# Substitutions in a minibinder against a GNAT acetyltransferase

The target is a GNAT superfamily N-acetyltransferase from Micromonosporaceae.

Target sequence: MMNQIAVRVADPEDGMTIAALQKTTWQATYGEWIPDVVAGLDLSRTAHNWSAAATRHGQRVAVAEGPDGIQGFAWSGPPEESEPEGTGELLALYVLPEAQGRGVGSLLLADSMTWLSAQGYTGCVVWALERYAPARRFYERSGFVPASATRFWRGLTEVRHWRDLR

Starting binder: EKLTDEEAYEIIEKLKGKDLKGAEDIELIIKEDGSLEVYFTKDDEFLMLRYLPTEDGDYKLVKKEKRKSLR

Predicted starting complex, target first:
Amino acid sequence: MMNQIAVRVADPEDGMTIAALQKTTWQATYGEWIPDVVAGLDLSRTAHNWSAAATRHGQRVAVAEGPDGIQGFAWSGPPEESEPEGTGELLALYVLPEAQGRGVGSLLLADSMTWLSAQGYTGCVVWALERYAPARRFYERSGFVPASATRFWRGLTEVRHWRDLR
Amino acid sequence: EKLTDEEAYEIIEKLKGKDLKGAEDIELIIKEDGSLEVYFTKDDEFLMLRYLPTEDGDYKLVKKEKRKSLR
């Protein structure tokens, strides 16, 4: 009974919680490589942006909530970069370090894939940090296939991963 | 061929003196066909530049496009 996790759509009141979670997970994931970018994440501005995104059409911000509060979140929608027609994007997926390994990421991913498919997308792209093997293993285990396309972001290299939604 | 982080940095720095003058929040994407797409913000606009590789190992600008940002 304890530690039940349910996925729900975020609402505007979740903005600060999501922003704090994002900063915590960024510190844990990227803090050794890009500490200035992590330190510069402005919680108030980020919370405002997530609150606005929670109500925006054509996108989905979802949270995984358990007895101890929100443990992770995902953001999905149309890609900002050029992608083949019918491609949606998993724009973010983060899980608190202490909640990792409990299926939270899988619940969020399943929710995102279901929603993207319901919007009519036939494929999904996600960019995973090349040097962060846990995320790459998670996506590959989840049916994503890595591609040769790479993205250079804030001094870090990310690899495109793709999954069919049909 | 995959670019190293150092090679990607060098490309971005070269373009900052040319096509990316005044650009912020620069992202470089190396597509599977070897082309480059550079996304950035300038003057409150979100822009994309597309380059094709040349025979001498350089890149030629072939498209400039204003895009909508989700961020």

Every structure and binding effect described here is computed rather than measured.

1. What does K31L, in the binder's first strand, do to the starting design?

Prediction: The substitution is predicted to be deleterious. Binder Lys31 hydrogen-bonds to the backbone of target Ser82, and the mutant cannot be placed on the target with confidence. A leucine side chain cannot donate that bond, which may account for the loss. The starting design remains the incumbent, meaning the best design so far.

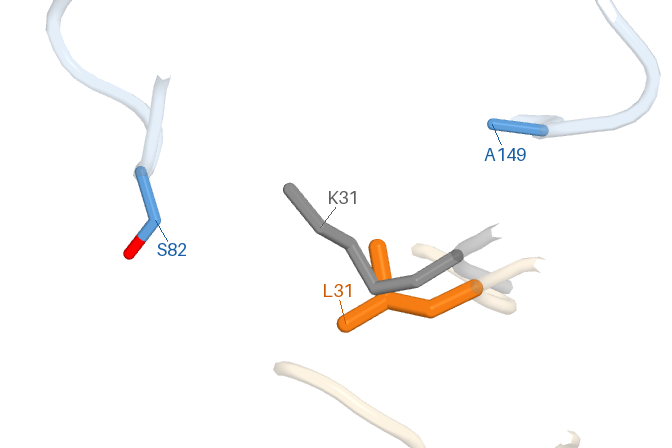
K31L near target Ser82 and Ala149, with the old side chain gray, the new one orange and target residues blue. Throughout, dashed lines are the polar contacts of just the one model drawn; the text follows the consensus of the predictions, so the two can differ.

2. How does I30H, in the same strand, compare with the incumbent?

Prediction: It is predicted to be strongly beneficial, and the mutant becomes the incumbent. Isoleucine and histidine make the same backbone-to-backbone hydrogen bond with target Thr150. Elsewhere, binder Glu27 stops resting against target Arg151, and binder Asp5 comes near the like-charged target Glu130. These contacts do not explain so large a gain.

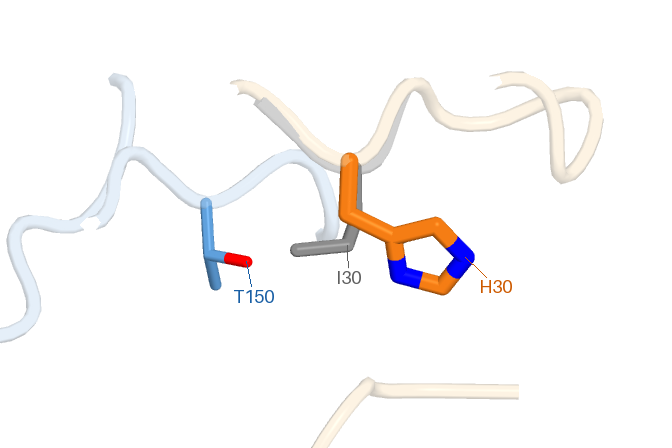
I30H beside target Thr150.

3. What follows when R67D reverses a charge in a loop near the binder's C-terminus?

Prediction: A strongly deleterious effect is predicted. Binder Arg67 donates a hydrogen bond to the backbone of target Glu80, whereas the mutant has no reliable modelled placement. Aspartate cannot serve as that donor, and it is probably also repelled by target Glu80 and Glu81.

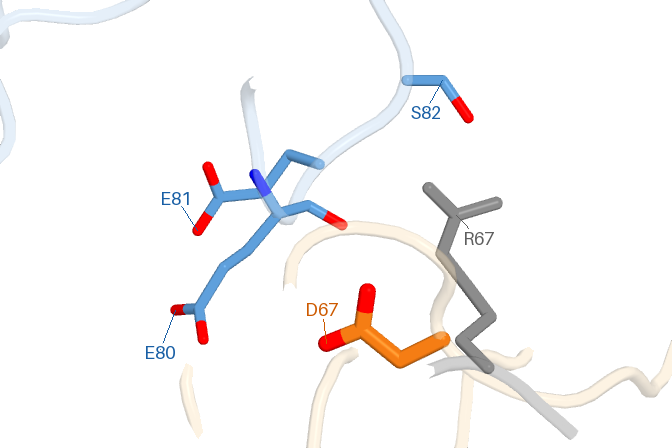
R67D laid onto the earlier design's pose, with target Glu80, Glu81 and Ser82.

4. What is the effect of Y39A+R67A, which shortens side chains in the binder's second strand and that same loop?

Prediction: The pair is predicted to be strongly deleterious. In the incumbent, binder Tyr39 lies against target Glu81 and hydrogen-bonds to the backbone and side chain of target Ser82, while binder Arg67 bonds to target Glu80. Alanine side chains cannot form such bonds, and the mutant's position on the target is uncertain. The cost cannot be divided between the substitutions.

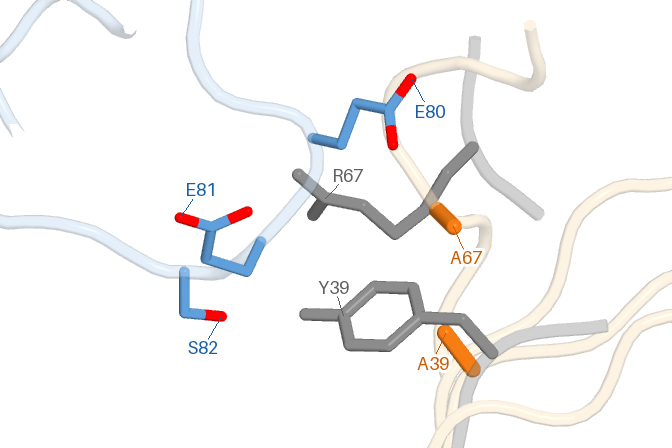
Y39A+R67A with target Glu80, Glu81 and Ser82.

5. How does K2Y fare in the binder's N-terminal loop?

Prediction: This mutant is predicted to be deleterious. Binder Lys2 forms a salt bridge with target Glu130 and touches target Thr150. Tyrosine still touches Thr150 and reaches target Ser148, but the added surface contact apparently fails to compensate for the lost charge pair.

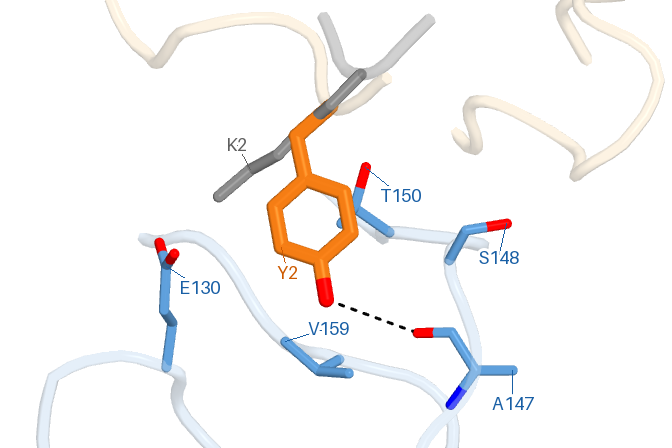
K2Y among target residues including Glu130, Ser148 and Thr150.

6. What does the charge reversal E27R do in the binder's first strand?

Prediction: The reversal is predicted to be beneficial, and it joins I30H in the incumbent. Binder Glu27 touches target Trp153 but sits near the negative target Glu81. Arginine keeps the tryptophan contact, forms salt bridges with target Glu80 and Glu81, and lies along target Arg151. Attraction to the glutamates seems to outweigh the nearby positive charge of Arg151. Binder Phe46 also gains contact with target Glu80, and the backbone of binder Leu70 bonds to target Arg56.

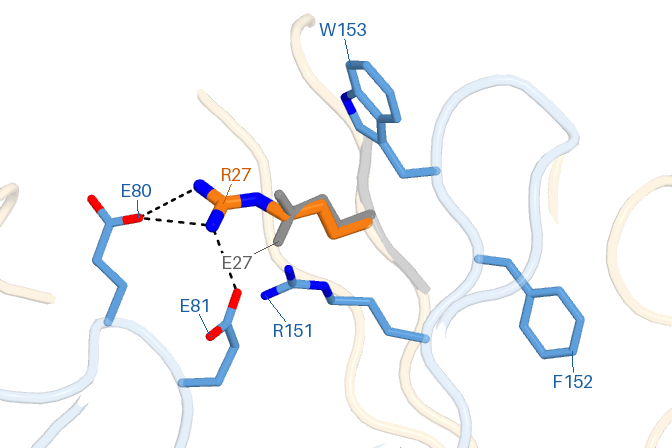
E27R with target Glu80, Glu81, Arg151, Phe152 and Trp153.

7. What happens with H30Q+Y39F, in the binder's first and second strands?

Prediction: Together they are predicted to be strongly deleterious. Binder Gln30 retains the backbone bond to target Thr150. Binder Phe39 still rests on target Glu81 but, lacking a hydroxyl, loses the hydrogen bonds to target Ser82, which now bonds to binder Glu37. The missing hydroxyl is a plausible cause, although replacing binder His30 may matter too.

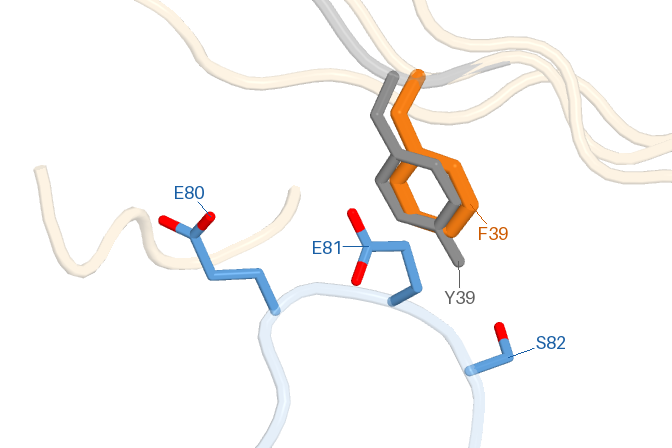
The Y39F substitution beside target Glu80, Glu81 and Ser82.

8. How does Y39R alone affect the design?

Prediction: Arginine here is predicted to be strongly deleterious. It trades the tyrosine's bonds to target Ser82 for a bond to the backbone of target Glu80, and lies against target Glu80 and Glu81. Binder Phe46 and Arg67 lose their contacts with Glu80, while binder Glu37 picks up bonds to Ser82. A positive side chain near acidic residues may thus do harm by displacing their existing partners.

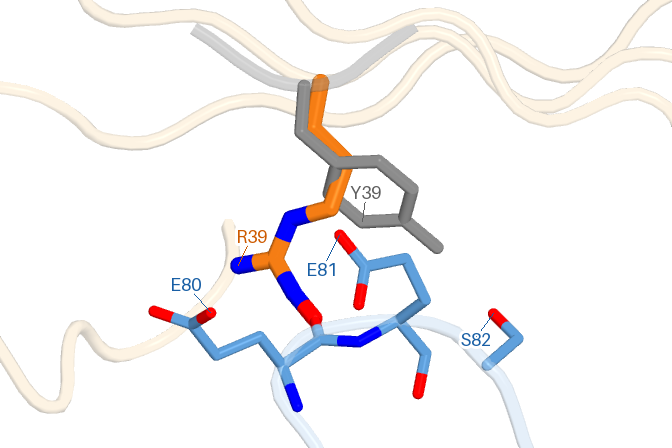
Y39R with target Glu80, Glu81 and Ser82.

9. What comes of E37L, in the binder's second strand?

Prediction: The predicted effect is strongly deleterious. Both glutamate and leucine only graze target Ser82. However, binder Lys31 loses its bond to the Ser82 backbone, while binder Asp5 gains a salt bridge with target Arg131. The damage may be indirect, consistent with the cost of replacing Lys31 in mutant 1.

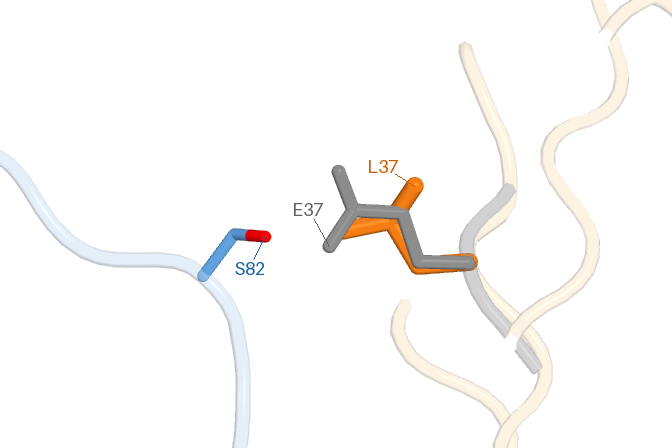
E37L near target Ser82.

10. Valine generally suits strands, so what does H30V do?

Prediction: It is predicted to be deleterious. The backbone bond to target Thr150 persists and no other contact changes, leaving the result unexplained. Histidine now ranks above both isoleucine and valine at binder position 30, so strand preference alone is a poor guide here.

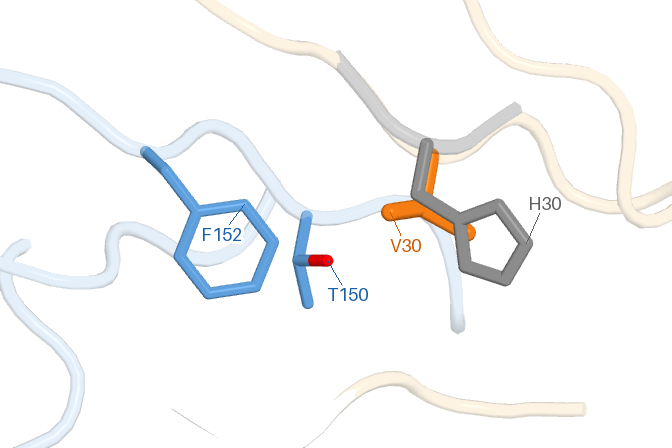
H30V with target Thr150 and Phe152.

11. How does L28V+F46N, in the binder's first and third strands, compare with the incumbent?

Prediction: This combination is predicted to be strongly deleterious. Binder Val28 keeps leucine's backbone bond to target Phe152 and also nestles against that residue. Binder Asn46 gives up the contact that phenylalanine makes with target Glu80, and a new salt bridge between binder Asp5 and target Arg131 does not rescue the mutant. Losing the aromatic ring may be responsible, but neither substitution is tested alone.

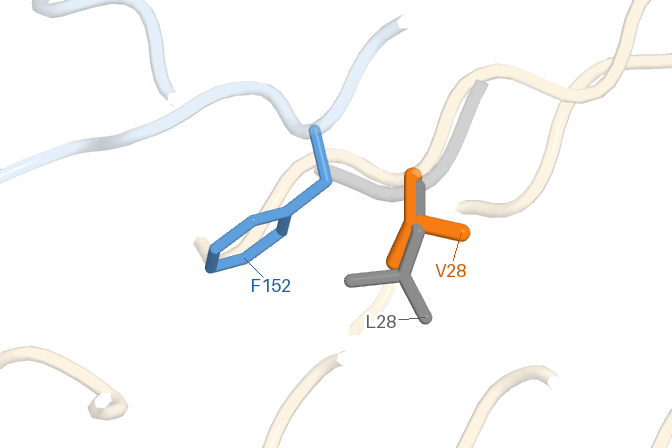
The L28V substitution beside target Phe152.

12. What is the effect of I29Y, in the binder's first strand?

Prediction: The substitution is predicted to be neutral, and the incumbent keeps Ile29. Both side chains fit against target Glu81, Trp127 and Arg151, and tyrosine adds hydrogen bonds to target Glu80 and Arg151. Among other shifts, binder Arg27 loses its salt bridge with Glu81, and the bond to the side chain of target Ser82 passes from binder Tyr39 to binder Glu37. Gains and losses appear to cancel.

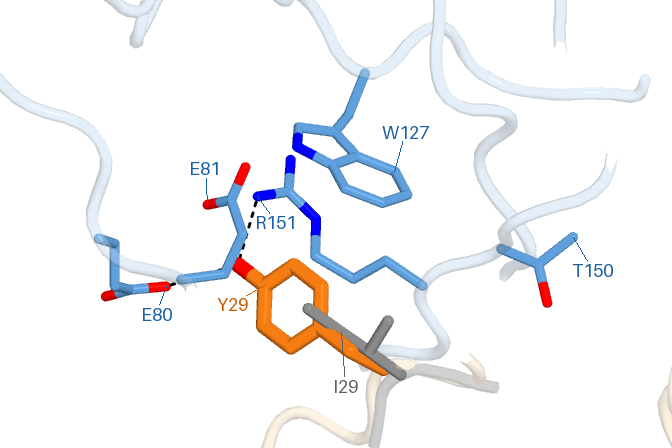
I29Y among target Glu80, Glu81, Trp127, Thr150 and Arg151.

13. What does D25L do in the loop before the binder's first strand?

Prediction: Leucine is predicted to be strongly deleterious. Binder Asp25 only brushes target Trp153 in the incumbent, and its replacement makes no lasting target contact. The aspartate does pair with target Arg154 in the starting design, but the incumbent's contacts do not explain a penalty this large.

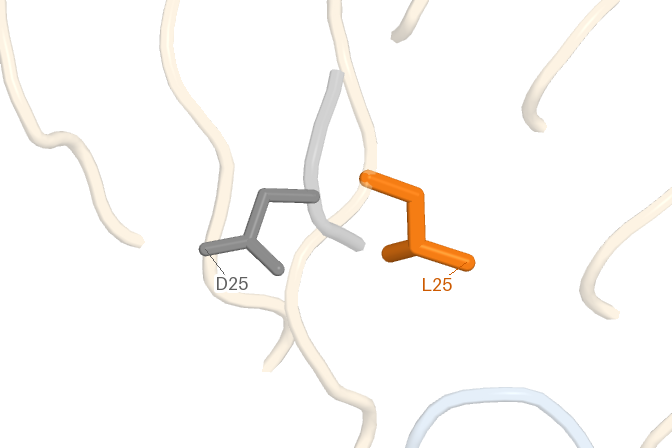
D25L with the old binder laid onto the new pose and no target residue close enough to draw.

14. How does L3V, in the binder's N-terminal loop, fare?

Prediction: A deleterious effect is predicted. Neither leucine nor valine touches the target consistently, so the interface offers no explanation. An effect on the binder's own fold is possible.

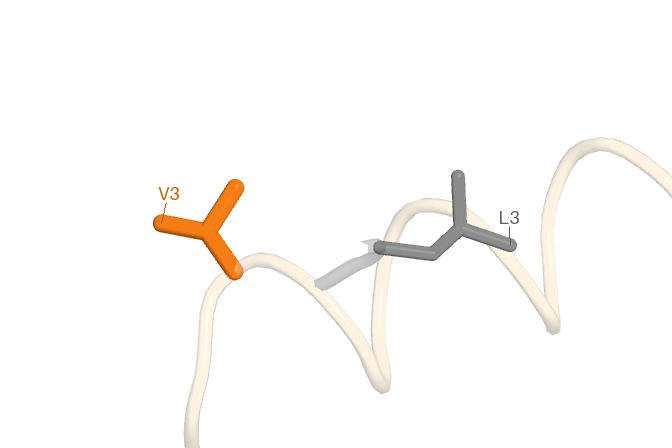
L3V with the old binder laid onto the new pose and no target residue within drawing range.

15. What follows from D5N+E32D, in the binder's first helix and the loop after its first strand?

Prediction: The pair is predicted to be beneficial, and both substitutions enter the incumbent. Binder Asn5 keeps the hydrogen bond to target Thr157, sheds the negative charge near target Glu130, and bonds to the backbone of target Gly155, as its amide can act as a donor. Binder Asp32 hydrogen-bonds to target Ser148, where glutamate simply rests against target Ser148 and Ala149. Binder Tyr9 also gains bonds to the backbone of target Trp153 and Gly155. Any of these changes could help, and neither substitution can be credited separately.

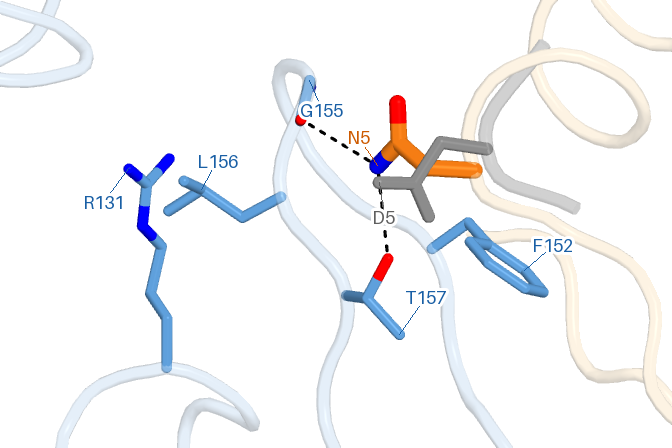
The D5N substitution with target Arg131, Phe152, Gly155, Leu156 and Thr157.

16. What happens with I29F+S69T, in the binder's first strand and C-terminal loop?

Prediction: This mutant is predicted to be deleterious. Like isoleucine, binder Phe29 meets target Glu81, Trp127 and Arg151. Binder Thr69 hydrogen-bonds to target Glu80, which serine scarcely reaches. Elsewhere, though, binder Tyr9 loses contact with target Phe152 and its bonds to target Trp153 and Gly155. Those losses may outweigh the new bond, but which substitution causes them is unclear.

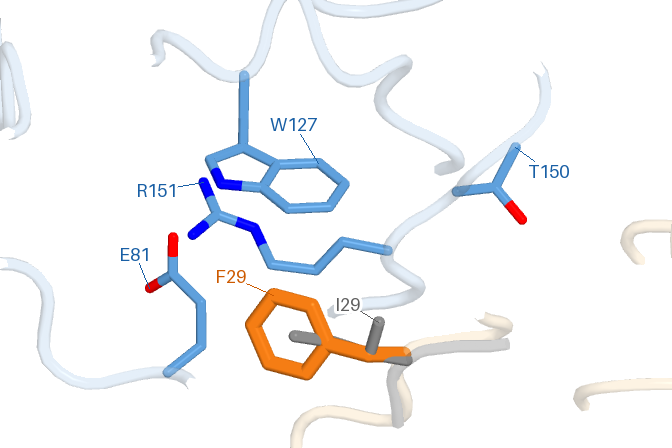
The I29F substitution with target Glu81, Trp127, Thr150 and Arg151.

17. How does Y9K+H30L, in the binder's first helix and first strand, affect the design?

Prediction: The two together are predicted to be strongly deleterious. Binder Tyr9 lies against target Phe152 and Gly155 and bonds to the backbone of target Trp153, Gly155 and Leu156, whereas lysine merely skims Gly155. Binder Leu30 keeps the backbone bond to target Thr150, and binder Arg27 loses contact with Trp153. Removing the tyrosine probably hurts, though mutants 2 and 10 suggest that removing the histidine does too.

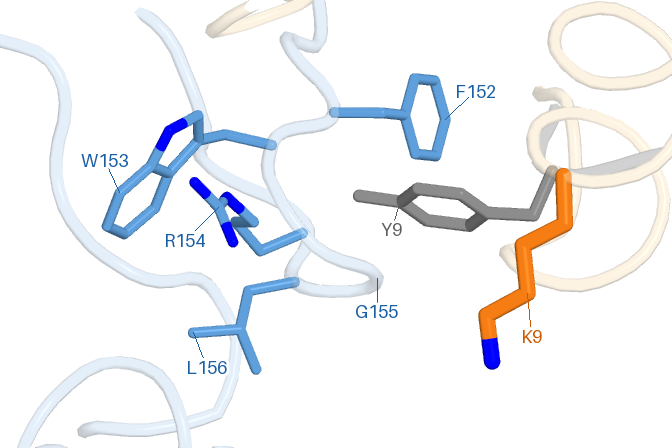
The Y9K substitution beside the target stretch from Phe152 to Leu156.

18. What does L3V do now that the incumbent carries D5N+E32D?

Prediction: Again it is predicted to be deleterious. Binder Leu3 now touches target Phe152, as does valine, but in the mutant binder Tyr9 loses its Phe152 contact and its bonds to target Trp153 and Gly155. The longer leucine may support this part of the binder, a role that would also fit mutant 14, where it has no stable target contact.

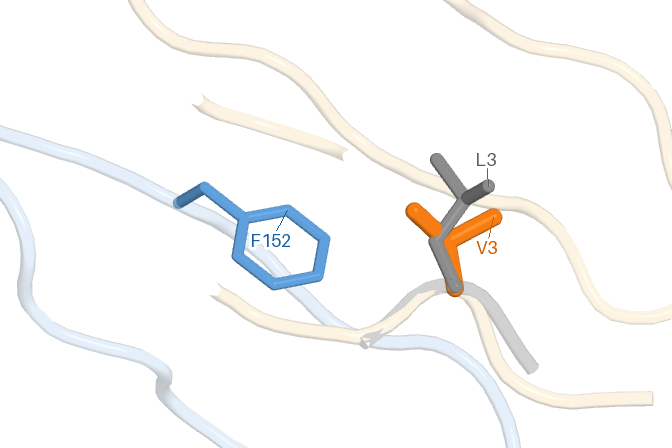
L3V beside target Phe152.

The best design overall is mutant 15, which carries D5N+E27R+I30H+E32D. Relative to the start, this set is predicted to be strongly beneficial, and the interface is modelled with confidence.

Final binder: EKLTNEEAYEIIEKLKGKDLKGAEDIRLIHKDDGSLEVYFTKDDEFLMLRYLPTEDGDYKLVKKEKRKSLR

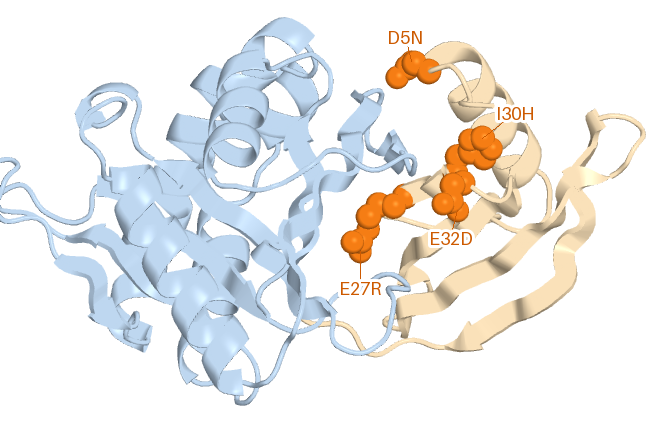
The whole final complex, with the target pale blue, the binder pale orange and side chains that differ from the start as orange spheres.

Against this target, the predictions favor a binder strand that pairs with target Thr150 and Phe152 through the backbones of binder His30 and Leu28. Histidine is the preferred side chain tried at position 30, for reasons the contacts do not reveal. Binder Ile29 suffices to cover target Glu81, Trp127 and Arg151, and aromatic replacements show no advantage.

The target's loop from Glu80 to Ser82 favors well-placed positive charges and hydrogen-bond donors: binder Arg27 and Arg71 for salt bridges, and binder Lys31, Tyr39 and Arg67 for hydrogen bonds, with binder Phe46 and Leu70 adding bulky contacts. Around target Phe152, the modelled interface uses nonpolar binder Leu3 and Ala8 and the ring of binder Tyr9, whose hydroxyl bonds to the adjoining target loop. The short polar side chains of binder Asn5 and Asp32, favored as a pair, reach target Gly155, Thr157 and Ser148.

The predictions argue against acidic residues at binder positions 27 and 67, against replacing binder Tyr39, and against new contacts that come at the expense of established ones. They also favor keeping binder Lys2, Asp25 and Glu37, since even a residue at the edge of the interface can be costly to change.